The target is thioredoxin from Buchnera aphidicola.

Target sequence: MNNNNIIIVTDKNFETLVLEEKKPVLVDFWAPWCNPCKILSPILEEIAQEYIKTIVIAKINVDENPNIAPQYSIRGIPTLLFFKEGNLLGTKVGALSKLELKNFLDTHLNK

Starting antibody Fv, numbered sequentially along each chain: VH: QVQLVQSGAEVKKPGASVKVSCKAFGYTFTKYLIHWVRQAPGQGLEWVGWILPKSGMTNYAQKFQGRVTMTRDTSISTAYMELSRLRSDDTAVYYCARTMKDSQVMLIWGQGTMVTVSS VL: DIQMTQSPSSVSASVGDRVTIACRASESVYDIVNWYQQRPGKAPQLLIYAADNLESGVPSRFSGSGSGTDFTLTINSLQPEDFATYYCQQDFLFPSTFGGGTKLEIK

Here is the predicted structure of the unmutated complex.
């Protein structure tokens, strides 16, 4: 088992694992067929380790979990949603470099 | 055998809409992404968007946003692309394409549907 | 959007020749480039995916290489059935985009 750096979220547990989580949560909407998602995944693992005390990184597979993405108007993947105390504070669509992802996170963590 | 069969050619006037169908055979329709790609006469390929048949989730190229709608009917394994407010530069062959397994790479292509927009 | 610049736009070659087609992305697409062959009046057919993976049933005279921004399709020992138009595609970011195509003609 990895050090709990990235959690797997589903339609059934999204509320508990994302909306009720006390730490900020970054949620990656992805699919196995998505090429840029495959590029983003190792970057998320690095970020999860670096921010282990600060945020929770979560992933939801949109092929297996069809209900949450429409609720947030997800139109493309990968899409990253940043939640804090159950509130959606930020959205990024598309793959990001590690630097771009750190800037996105740091912007929202200072709020 | 795996194949995609598209609806027949269409001739439209500017300002009209067209809806192209793409019927899937020989595989589980809901397990693969469907892309739409067009090609104007004598020109290259242009990606229009994709639809995920299981959920109906879509992604459109920005140039078509607001004019294109992709839908599907899983009961008859058919995807649709509707393009509205047609212009003469929408004249093209429109292809649907199914992906490889667990991939966004386009592998199985329909035969194409010619849409001609002229006054 | 990522632009794919494909060169040359056309090439005239003889059966047995080696042909190289280049494609350049406006920004890094890693190895996520596909190559298609299109015969006149037909739908495109996948040749290469992820820069260098040959699709099943495609003859081994086709090969791909590259990463980042610069990609190459090579056809070794050209055959009569290879005279067609070839397209590269970046498949990294949506909208997915294609090169302008390379028409390969018999000399």

All structures and changes in binding described here come from prediction, not from measurement.

## Trial 1

Problem: Does heavy-chain Asp102→Arg / light-chain Phe92→Asp give the target a stronger partner than the starting design?

Solution: No, a weaker one is predicted. Heavy-chain Asp102 originally rests against target Pro32, and light-chain Phe92 covers target Pro36, Ile39 and Ala95. The variant cannot be placed reliably on the target. A carboxylate may suit that nonpolar patch poorly, but the charge reversal on the heavy chain could equally be responsible.

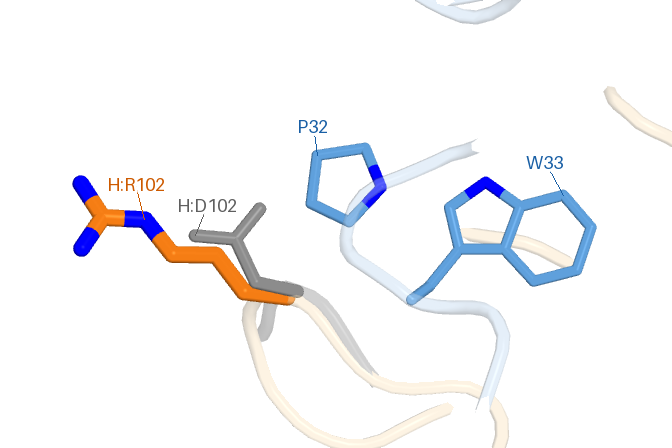
Heavy-chain Asp102→Arg laid onto the earlier pose, with the old side chain gray, the new one orange and target Pro32 and Trp33 blue. Only one of the repeated predictions is pictured each time, with dashes for its possible hydrogen bonds; the description keeps to bonds found in a majority of the models.

## Trial 2

Problem: Is heavy-chain Trp50→Met / Asn59→Asp expected to enhance or reduce affinity?

Solution: It is expected to reduce it. Heavy-chain Trp50 lies against target Trp33, while heavy-chain Asn59 hydrogen-bonds to the backbone of target Arg75. No dependable pose emerges after the swaps. Methionine lacks the broad aromatic face and aspartate lacks the amide donor, so either loss could matter.

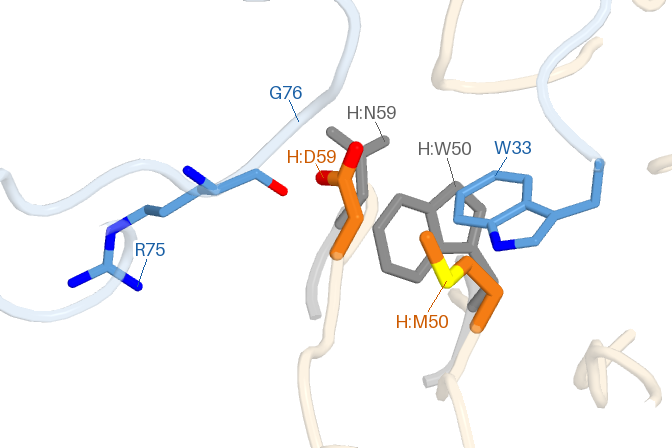
Heavy-chain Trp50→Met / Asn59→Asp beside target Trp33, Arg75 and Gly76.

## Trial 3

Problem: Predict the consequence of heavy-chain Asp102→Asn for target engagement.

Solution: Engagement is predicted to weaken. The aspartate touches target Pro32, whereas the asparagine's placement is uncertain. Because this single swap roughly preserves shape, the negative charge may be useful, though a contact with proline does not explain why.

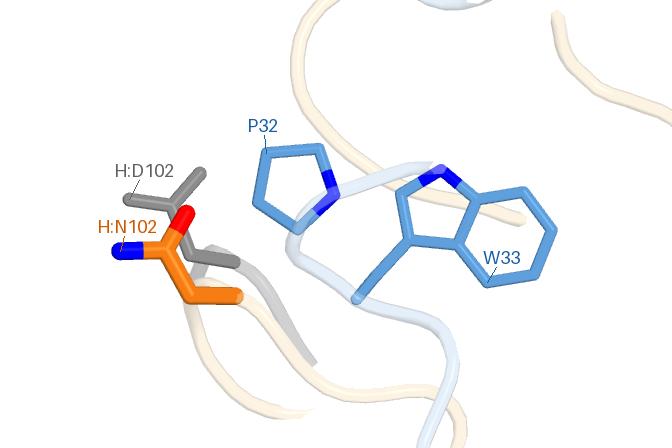
Heavy-chain Asp102→Asn near target Pro32 and Trp33.

## Trial 4

Problem: Is the heavy-chain Met57→Leu / Gln104→Asp variant worse at binding than the running best?

Solution: Yes, it is predicted to be worse. Heavy-chain Met57 contacts target Ile74 and Gly76. Heavy-chain Gln104 lies along target Trp33 and Asn35 and hydrogen-bonds to the backbone of each. The new contacts are unresolved. Branched leucine may fit less readily than flexible methionine, or aspartate may bring an unwelcome charge near the target backbone.

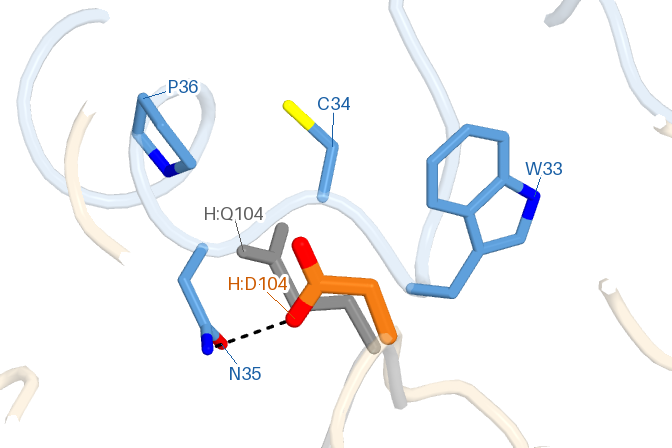
Heavy-chain Gln104→Asp with target Trp33, Cys34, Asn35 and Pro36.

## Trial 5

Problem: Does light-chain Ile32→Arg / Phe92→Tyr make a stronger partner than the running best?

Solution: No, the prediction is a weaker partner. Light-chain Ile32 meets target Asn35, and light-chain Phe92 sits on target Pro36, Ile39 and Ala95. The variant has no trustworthy pose. Both swaps add polarity beside a target helix, where burying polar groups could be costly, but their effects cannot be separated.

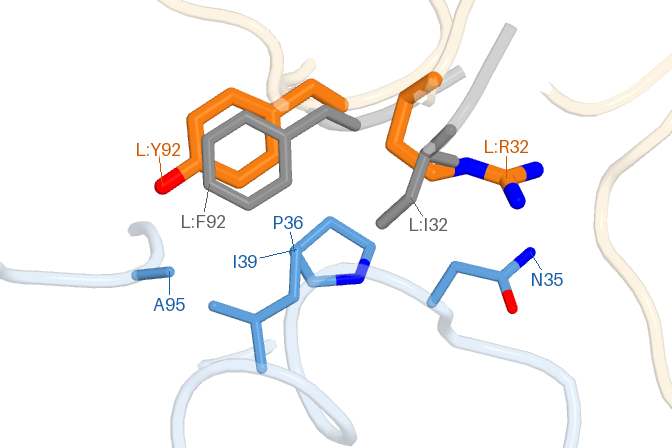
Light-chain Ile32→Arg / Phe92→Tyr with target Asn35, Pro36, Ile39 and Ala95.

## Trial 6

Problem: Should heavy-chain Leu33→Phe be expected to raise or lower affinity?

Solution: It is expected to lower it. The leucine packs against target Trp33, and with phenylalanine the complex is no longer well defined. Both side chains are hydrophobic, so the likely difficulty is shape: a larger, rigid ring may crowd the space around the target's tryptophan.

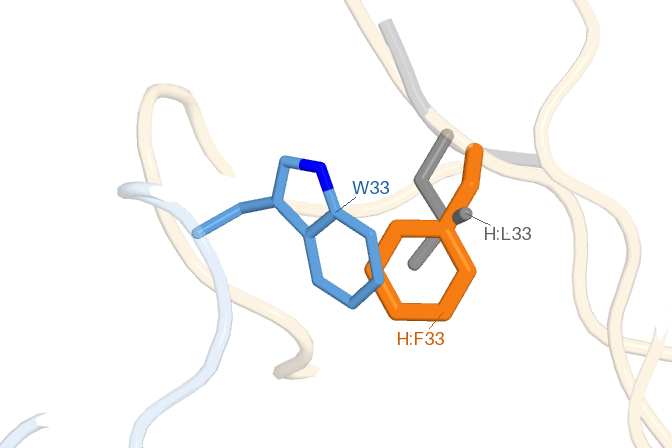
Heavy-chain Leu33→Phe beside target Trp33.

## Trial 7

Problem: Predict how heavy-chain Leu52→Val / light-chain Ile32→Ser affects target engagement.

Solution: Weaker engagement is expected. Heavy-chain Leu52 only grazes target Trp33, Val62 and Asp63, while light-chain Ile32 rests on target Asn35. Where the replacements sit is unclear. Both are smaller and may leave gaps at the interface, although neither is tested alone.

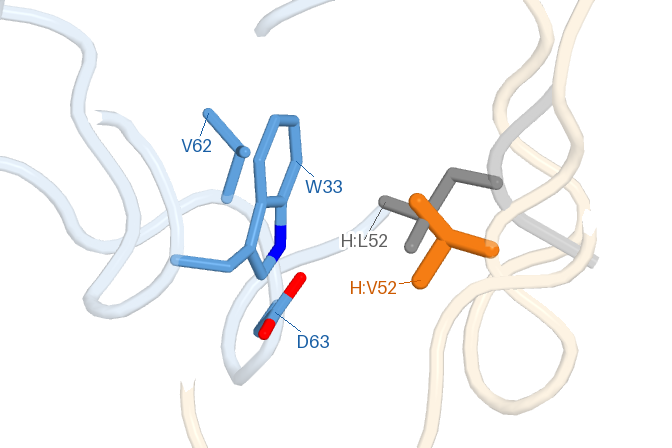
Heavy-chain Leu52→Val near target Trp33, Val62 and Asp63.

## Trial 8

Problem: Does the light-chain Asp91→Asn / Phe94→Trp variant bind less well than the running best?

Solution: Yes, its computed binding is worse, so the starting design remains the running best. The backbone of light-chain Asp91 hydrogen-bonds to target Asn35, and light-chain Phe94 brushes target Ile77. The variant yields no reliable contacts. Asparagine could in principle keep a backbone bond, so the lost charge or the bulkier ring is a more plausible cause.

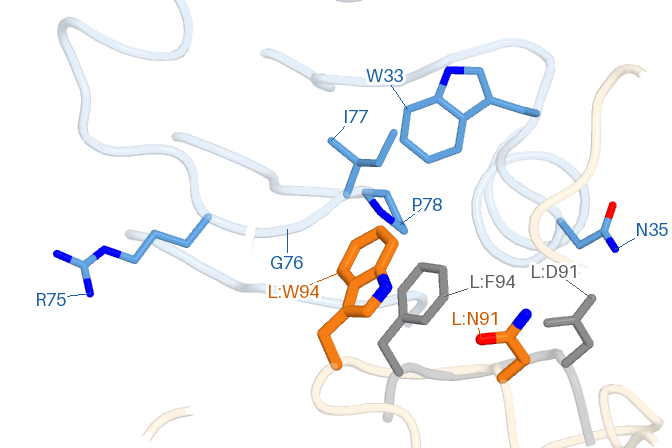
Light-chain Asp91→Asn / Phe94→Trp with target Trp33, Asn35 and Arg75 through Pro78.

## Trial 9

Problem: Does heavy-chain Lys54→Ile / Ser103→Phe give the target a stronger partner than the running best?

Solution: Yes, a stronger partner is predicted, and both swaps enter the running best. Heavy-chain position 54 skims target Asp63 before and after. Heavy-chain position 103 keeps a faint touch on target Trp33 and adds one on target Lys38.

The clearer changes lie elsewhere: heavy-chain Leu52 now packs against target Trp33 and Val62, and heavy-chain Met57 also reaches target Val62. The CDR-H2 loop may be settling more snugly, but this trial cannot assign the gain to either swap.

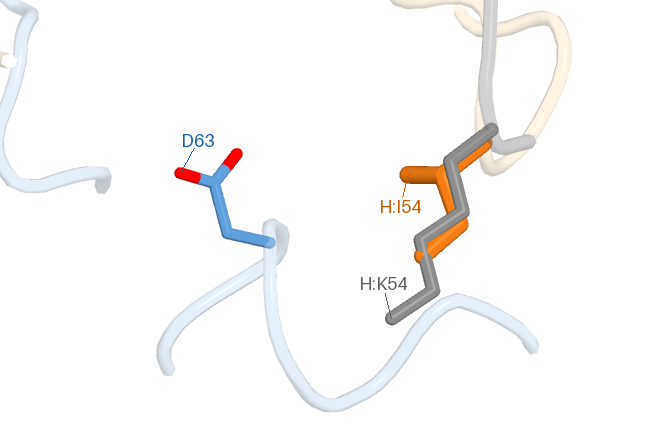
Heavy-chain Lys54→Ile beside target Asp63.

## Trial 10

Problem: Is light-chain Leu93→Met expected to be affinity-enhancing or affinity-reducing?

Solution: It is expected to be neither, and the running best keeps its leucine. That side chain only just reaches target Pro36, and methionine makes no lasting contact. Exchanging similarly sized nonpolar residues at the fringe of the interface probably leaves little to gain or lose.

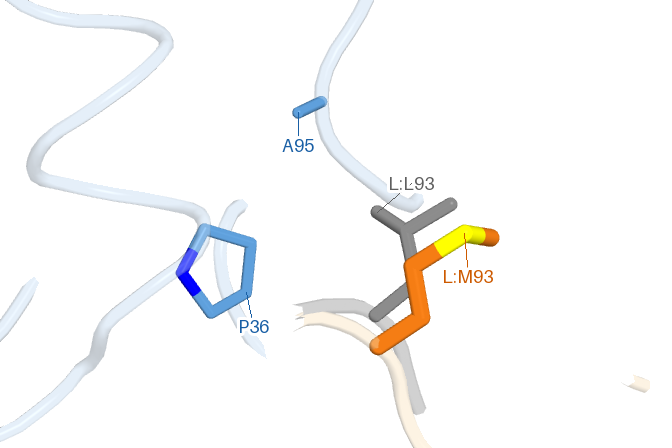
Light-chain Leu93→Met near target Pro36 and Ala95.

## Trial 11

Problem: Predict the consequence of light-chain Phe92→Arg for target engagement.

Solution: Essentially no change is predicted, so the swap is not kept. In the running best, the phenylalanine lies on target Pro36 and Ile39. Arginine retains only the latter contact, while a hydrogen bond appears between the backbones of heavy-chain Thr58 and target Gly76. Arginine's long hydrocarbon stem may partly replace the ring, with the new bond perhaps making up the difference.

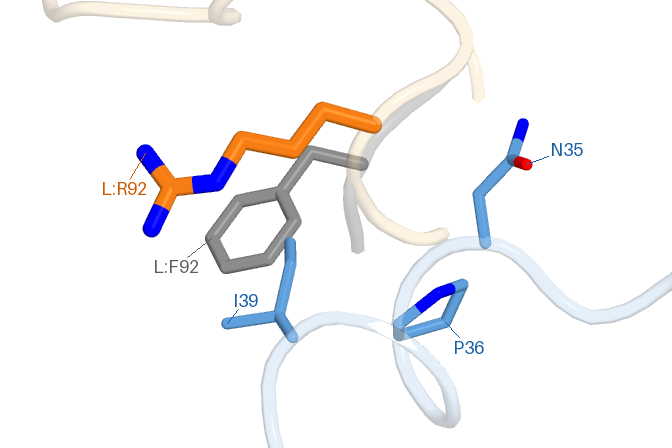
Light-chain Phe92→Arg with target Asn35, Pro36 and Ile39.

## Trial 12

Problem: Is the light-chain Ile32→Val / Leu93→Phe variant a worse binder than the running best?

Solution: No, it is predicted to be about equivalent, and neither swap is retained. Valine preserves the packing against target Asn35, while phenylalanine gives up leucine's marginal touch on target Pro36.

Elsewhere, heavy-chain Asn59 gains packing with target Arg75, and light-chain Phe92 with target Ala95. Target Asn35, however, loses its packing with heavy-chain Gln104 and its hydrogen bond to light-chain Asp91. These shifts may roughly cancel.

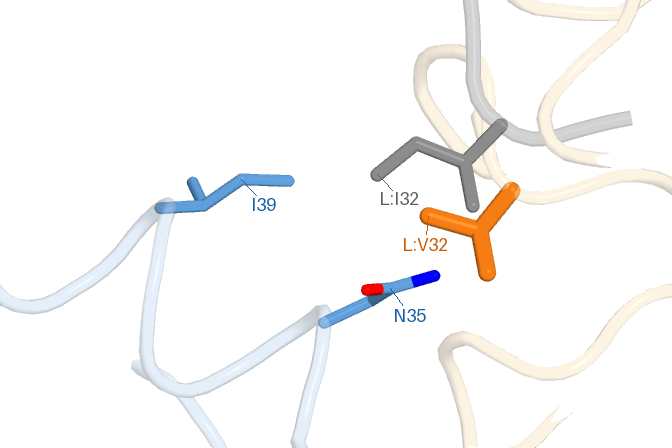
Light-chain Ile32→Val beside target Asn35 and Ile39.

## Trial 13

Problem: Does heavy-chain Leu33→Met / Trp50→Val make a stronger partner than the running best?

Solution: No, a far weaker one is predicted. Both original residues press against target Trp33, and the variant finds no convincing pose. Every swap tried at these positions, alone or paired, has accompanied a decline, which suggests that the target's tryptophan needs a closely shaped seat.

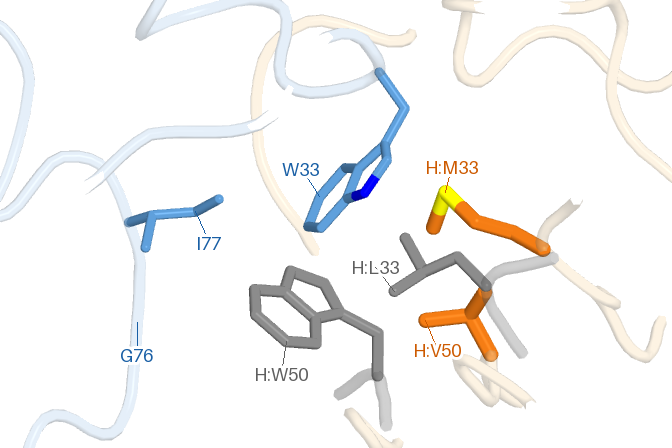
Heavy-chain Leu33→Met / Trp50→Val with target Trp33, Gly76 and Ile77.

## Trial 14

Problem: Is heavy-chain Gln104→Ser / light-chain Leu93→Trp expected to enhance or reduce affinity?

Solution: It is expected to enhance it, and both swaps join the running best. Serine trades glutamine's packing and backbone bonds at target Trp33 and Asn35 for a hydrogen bond to target Asn35. Tryptophan grazes target Pro36, as leucine does, and also target Ala95.

Heavy-chain Met57 gains contact with target Arg75, and light-chain Phe92 with target Asn35, although heavy-chain Asp102 comes close to the like-charged target Asp63. Improved packing across the interface may outweigh the losses, but neither swap can claim the credit alone.

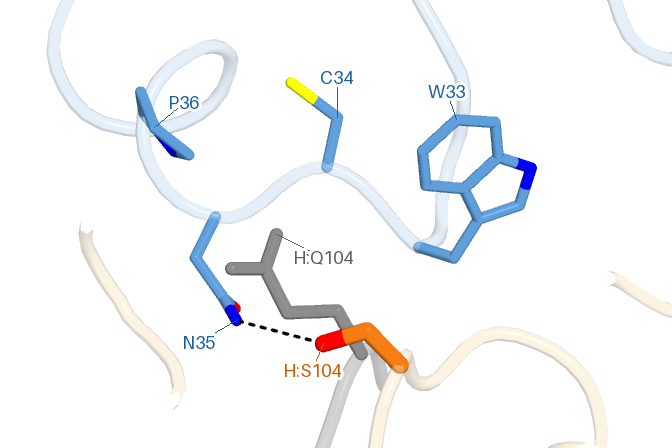
Heavy-chain Gln104→Ser with target Trp33, Cys34, Asn35 and Pro36.

## Trial 15

Problem: Predict what heavy-chain Phe103→Ser does to target engagement.

Solution: Stronger engagement is predicted, so serine returns to the running best. Either residue makes only glancing contact with target Trp33, but heavy-chain Trp50 now also packs against target Gly76. Removing a bulky, little-used ring may allow a closer fit. The result hints that heavy-chain Ile54 is the useful half of trial 9, though the surrounding sequence has since changed.

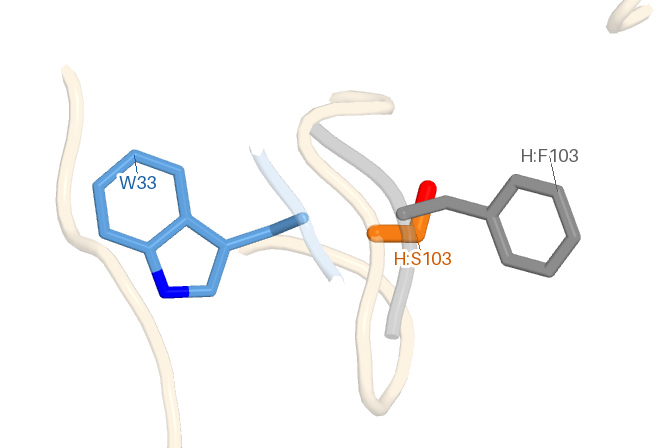
Heavy-chain Phe103→Ser beside target Trp33.

## Trial 16

Problem: Is the light-chain Ile32→His / Phe92→Lys variant worse at binding than the running best?

Solution: Yes, it is predicted to be much worse. Light-chain Ile32 contacts target Asn35, and light-chain Phe92 spans target Asn35, Pro36 and Ile39. The replacements cannot be positioned with confidence. Since arginine is tolerated at light-chain position 92 in trial 11, positive charge alone seems an unlikely explanation. Suspicion falls more on the histidine, but it is not tested separately.

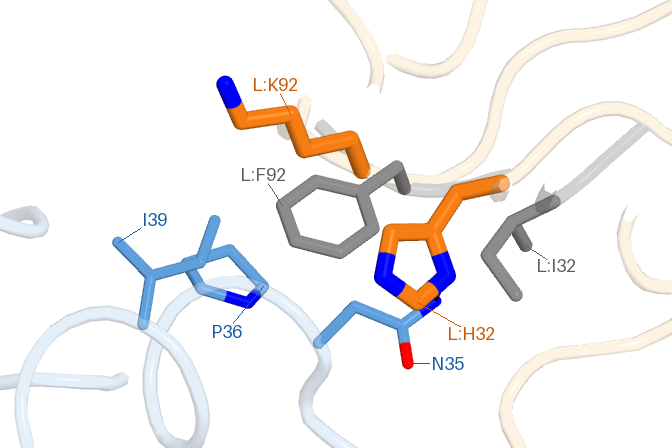
Light-chain Ile32→His / Phe92→Lys with target Asn35, Pro36 and Ile39.

## Trial 17

Problem: Does heavy-chain Ser55→Glu / light-chain Asp91→Thr give the target a stronger partner than the running best?

Solution: No, the prediction is a much weaker partner. Heavy-chain Ser55 nestles against target Pro66 and Pro70, and light-chain Asp91 bonds through its backbone to target Asn35. The variant's binding mode is unresolved. Glutamate may be too long and too charged for the prolines, or branched threonine may distort the light-chain loop.

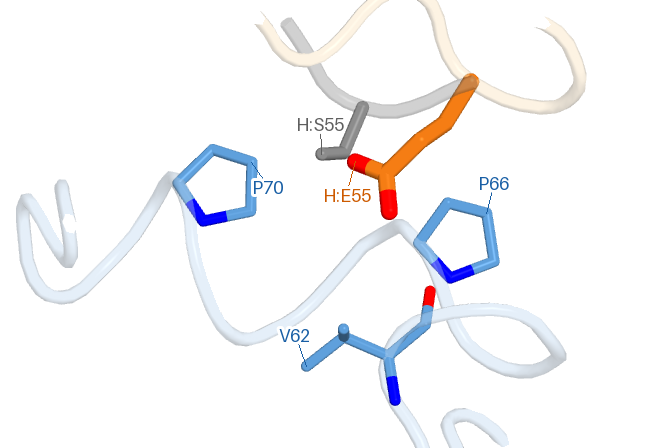
Heavy-chain Ser55→Glu near target Val62, Pro66 and Pro70.

## What the target wants

The overall best is the design from trial 15, predicted to bind far better than the start, with moderate confidence in its modelled interface. It carries heavy-chain Lys54→Ile / Gln104→Ser and light-chain Leu93→Trp.

Final sequence: VH: QVQLVQSGAEVKKPGASVKVSCKAFGYTFTKYLIHWVRQAPGQGLEWVGWILPISGMTNYAQKFQGRVTMTRDTSISTAYMELSRLRSDDTAVYYCARTMKDSSVMLIWGQGTMVTVSS VL: DIQMTQSPSSVSASVGDRVTIACRASESVYDIVNWYQQRPGKAPQLLIYAADNLESGVPSRFSGSGSGTDFTLTINSLQPEDFATYYCQQDFWFPSTFGGGTKLEIK

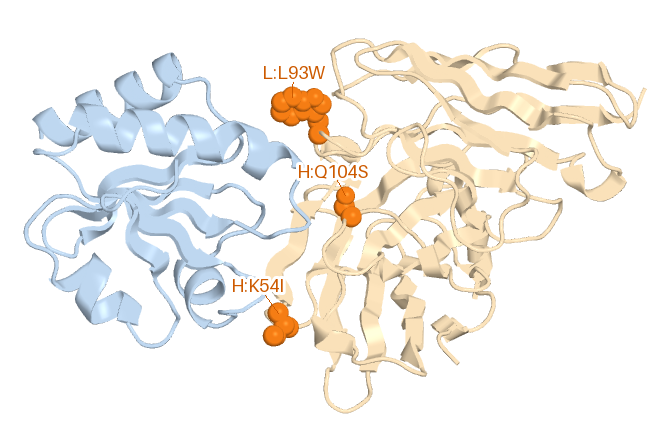
The whole final complex, with the target pale blue, the binder pale orange and side chains that differ from the start as orange spheres.

The predictions favor a closely fitted hydrophobic seat for target Trp33, built from heavy-chain Leu33, Trp50 and Leu52 with light-chain Phe94. Beside it, flexible heavy-chain Met57 spans target Val62, Ile74, Arg75 and Ile77, and heavy-chain Asn59 bonds to the backbone of target Arg75. Nonpolar heavy-chain Ile54 and small heavy-chain Ser55 cover target Pro66.

Along the target helix bearing Asn35, Pro36 and Ile39, the favored designs have isoleucine or valine at light-chain position 32, aromatic packing from light-chain Tyr30 and Phe92, and a backbone hydrogen bond from light-chain Asp91. Arginine is a tolerated alternative at light-chain position 92. Light-chain Trp93 and heavy-chain Ser104 are favored as a pair. Serine is preferred to phenylalanine at heavy-chain position 103, and aspartate to asparagine at heavy-chain position 102.

The predictions argue most clearly against reshaping the seat around target Trp33. With less certainty, because the evidence comes from paired swaps, they also discourage polar residues at light-chain position 32, replacing light-chain Asp91, and adding acidic side chains at the contact positions tested.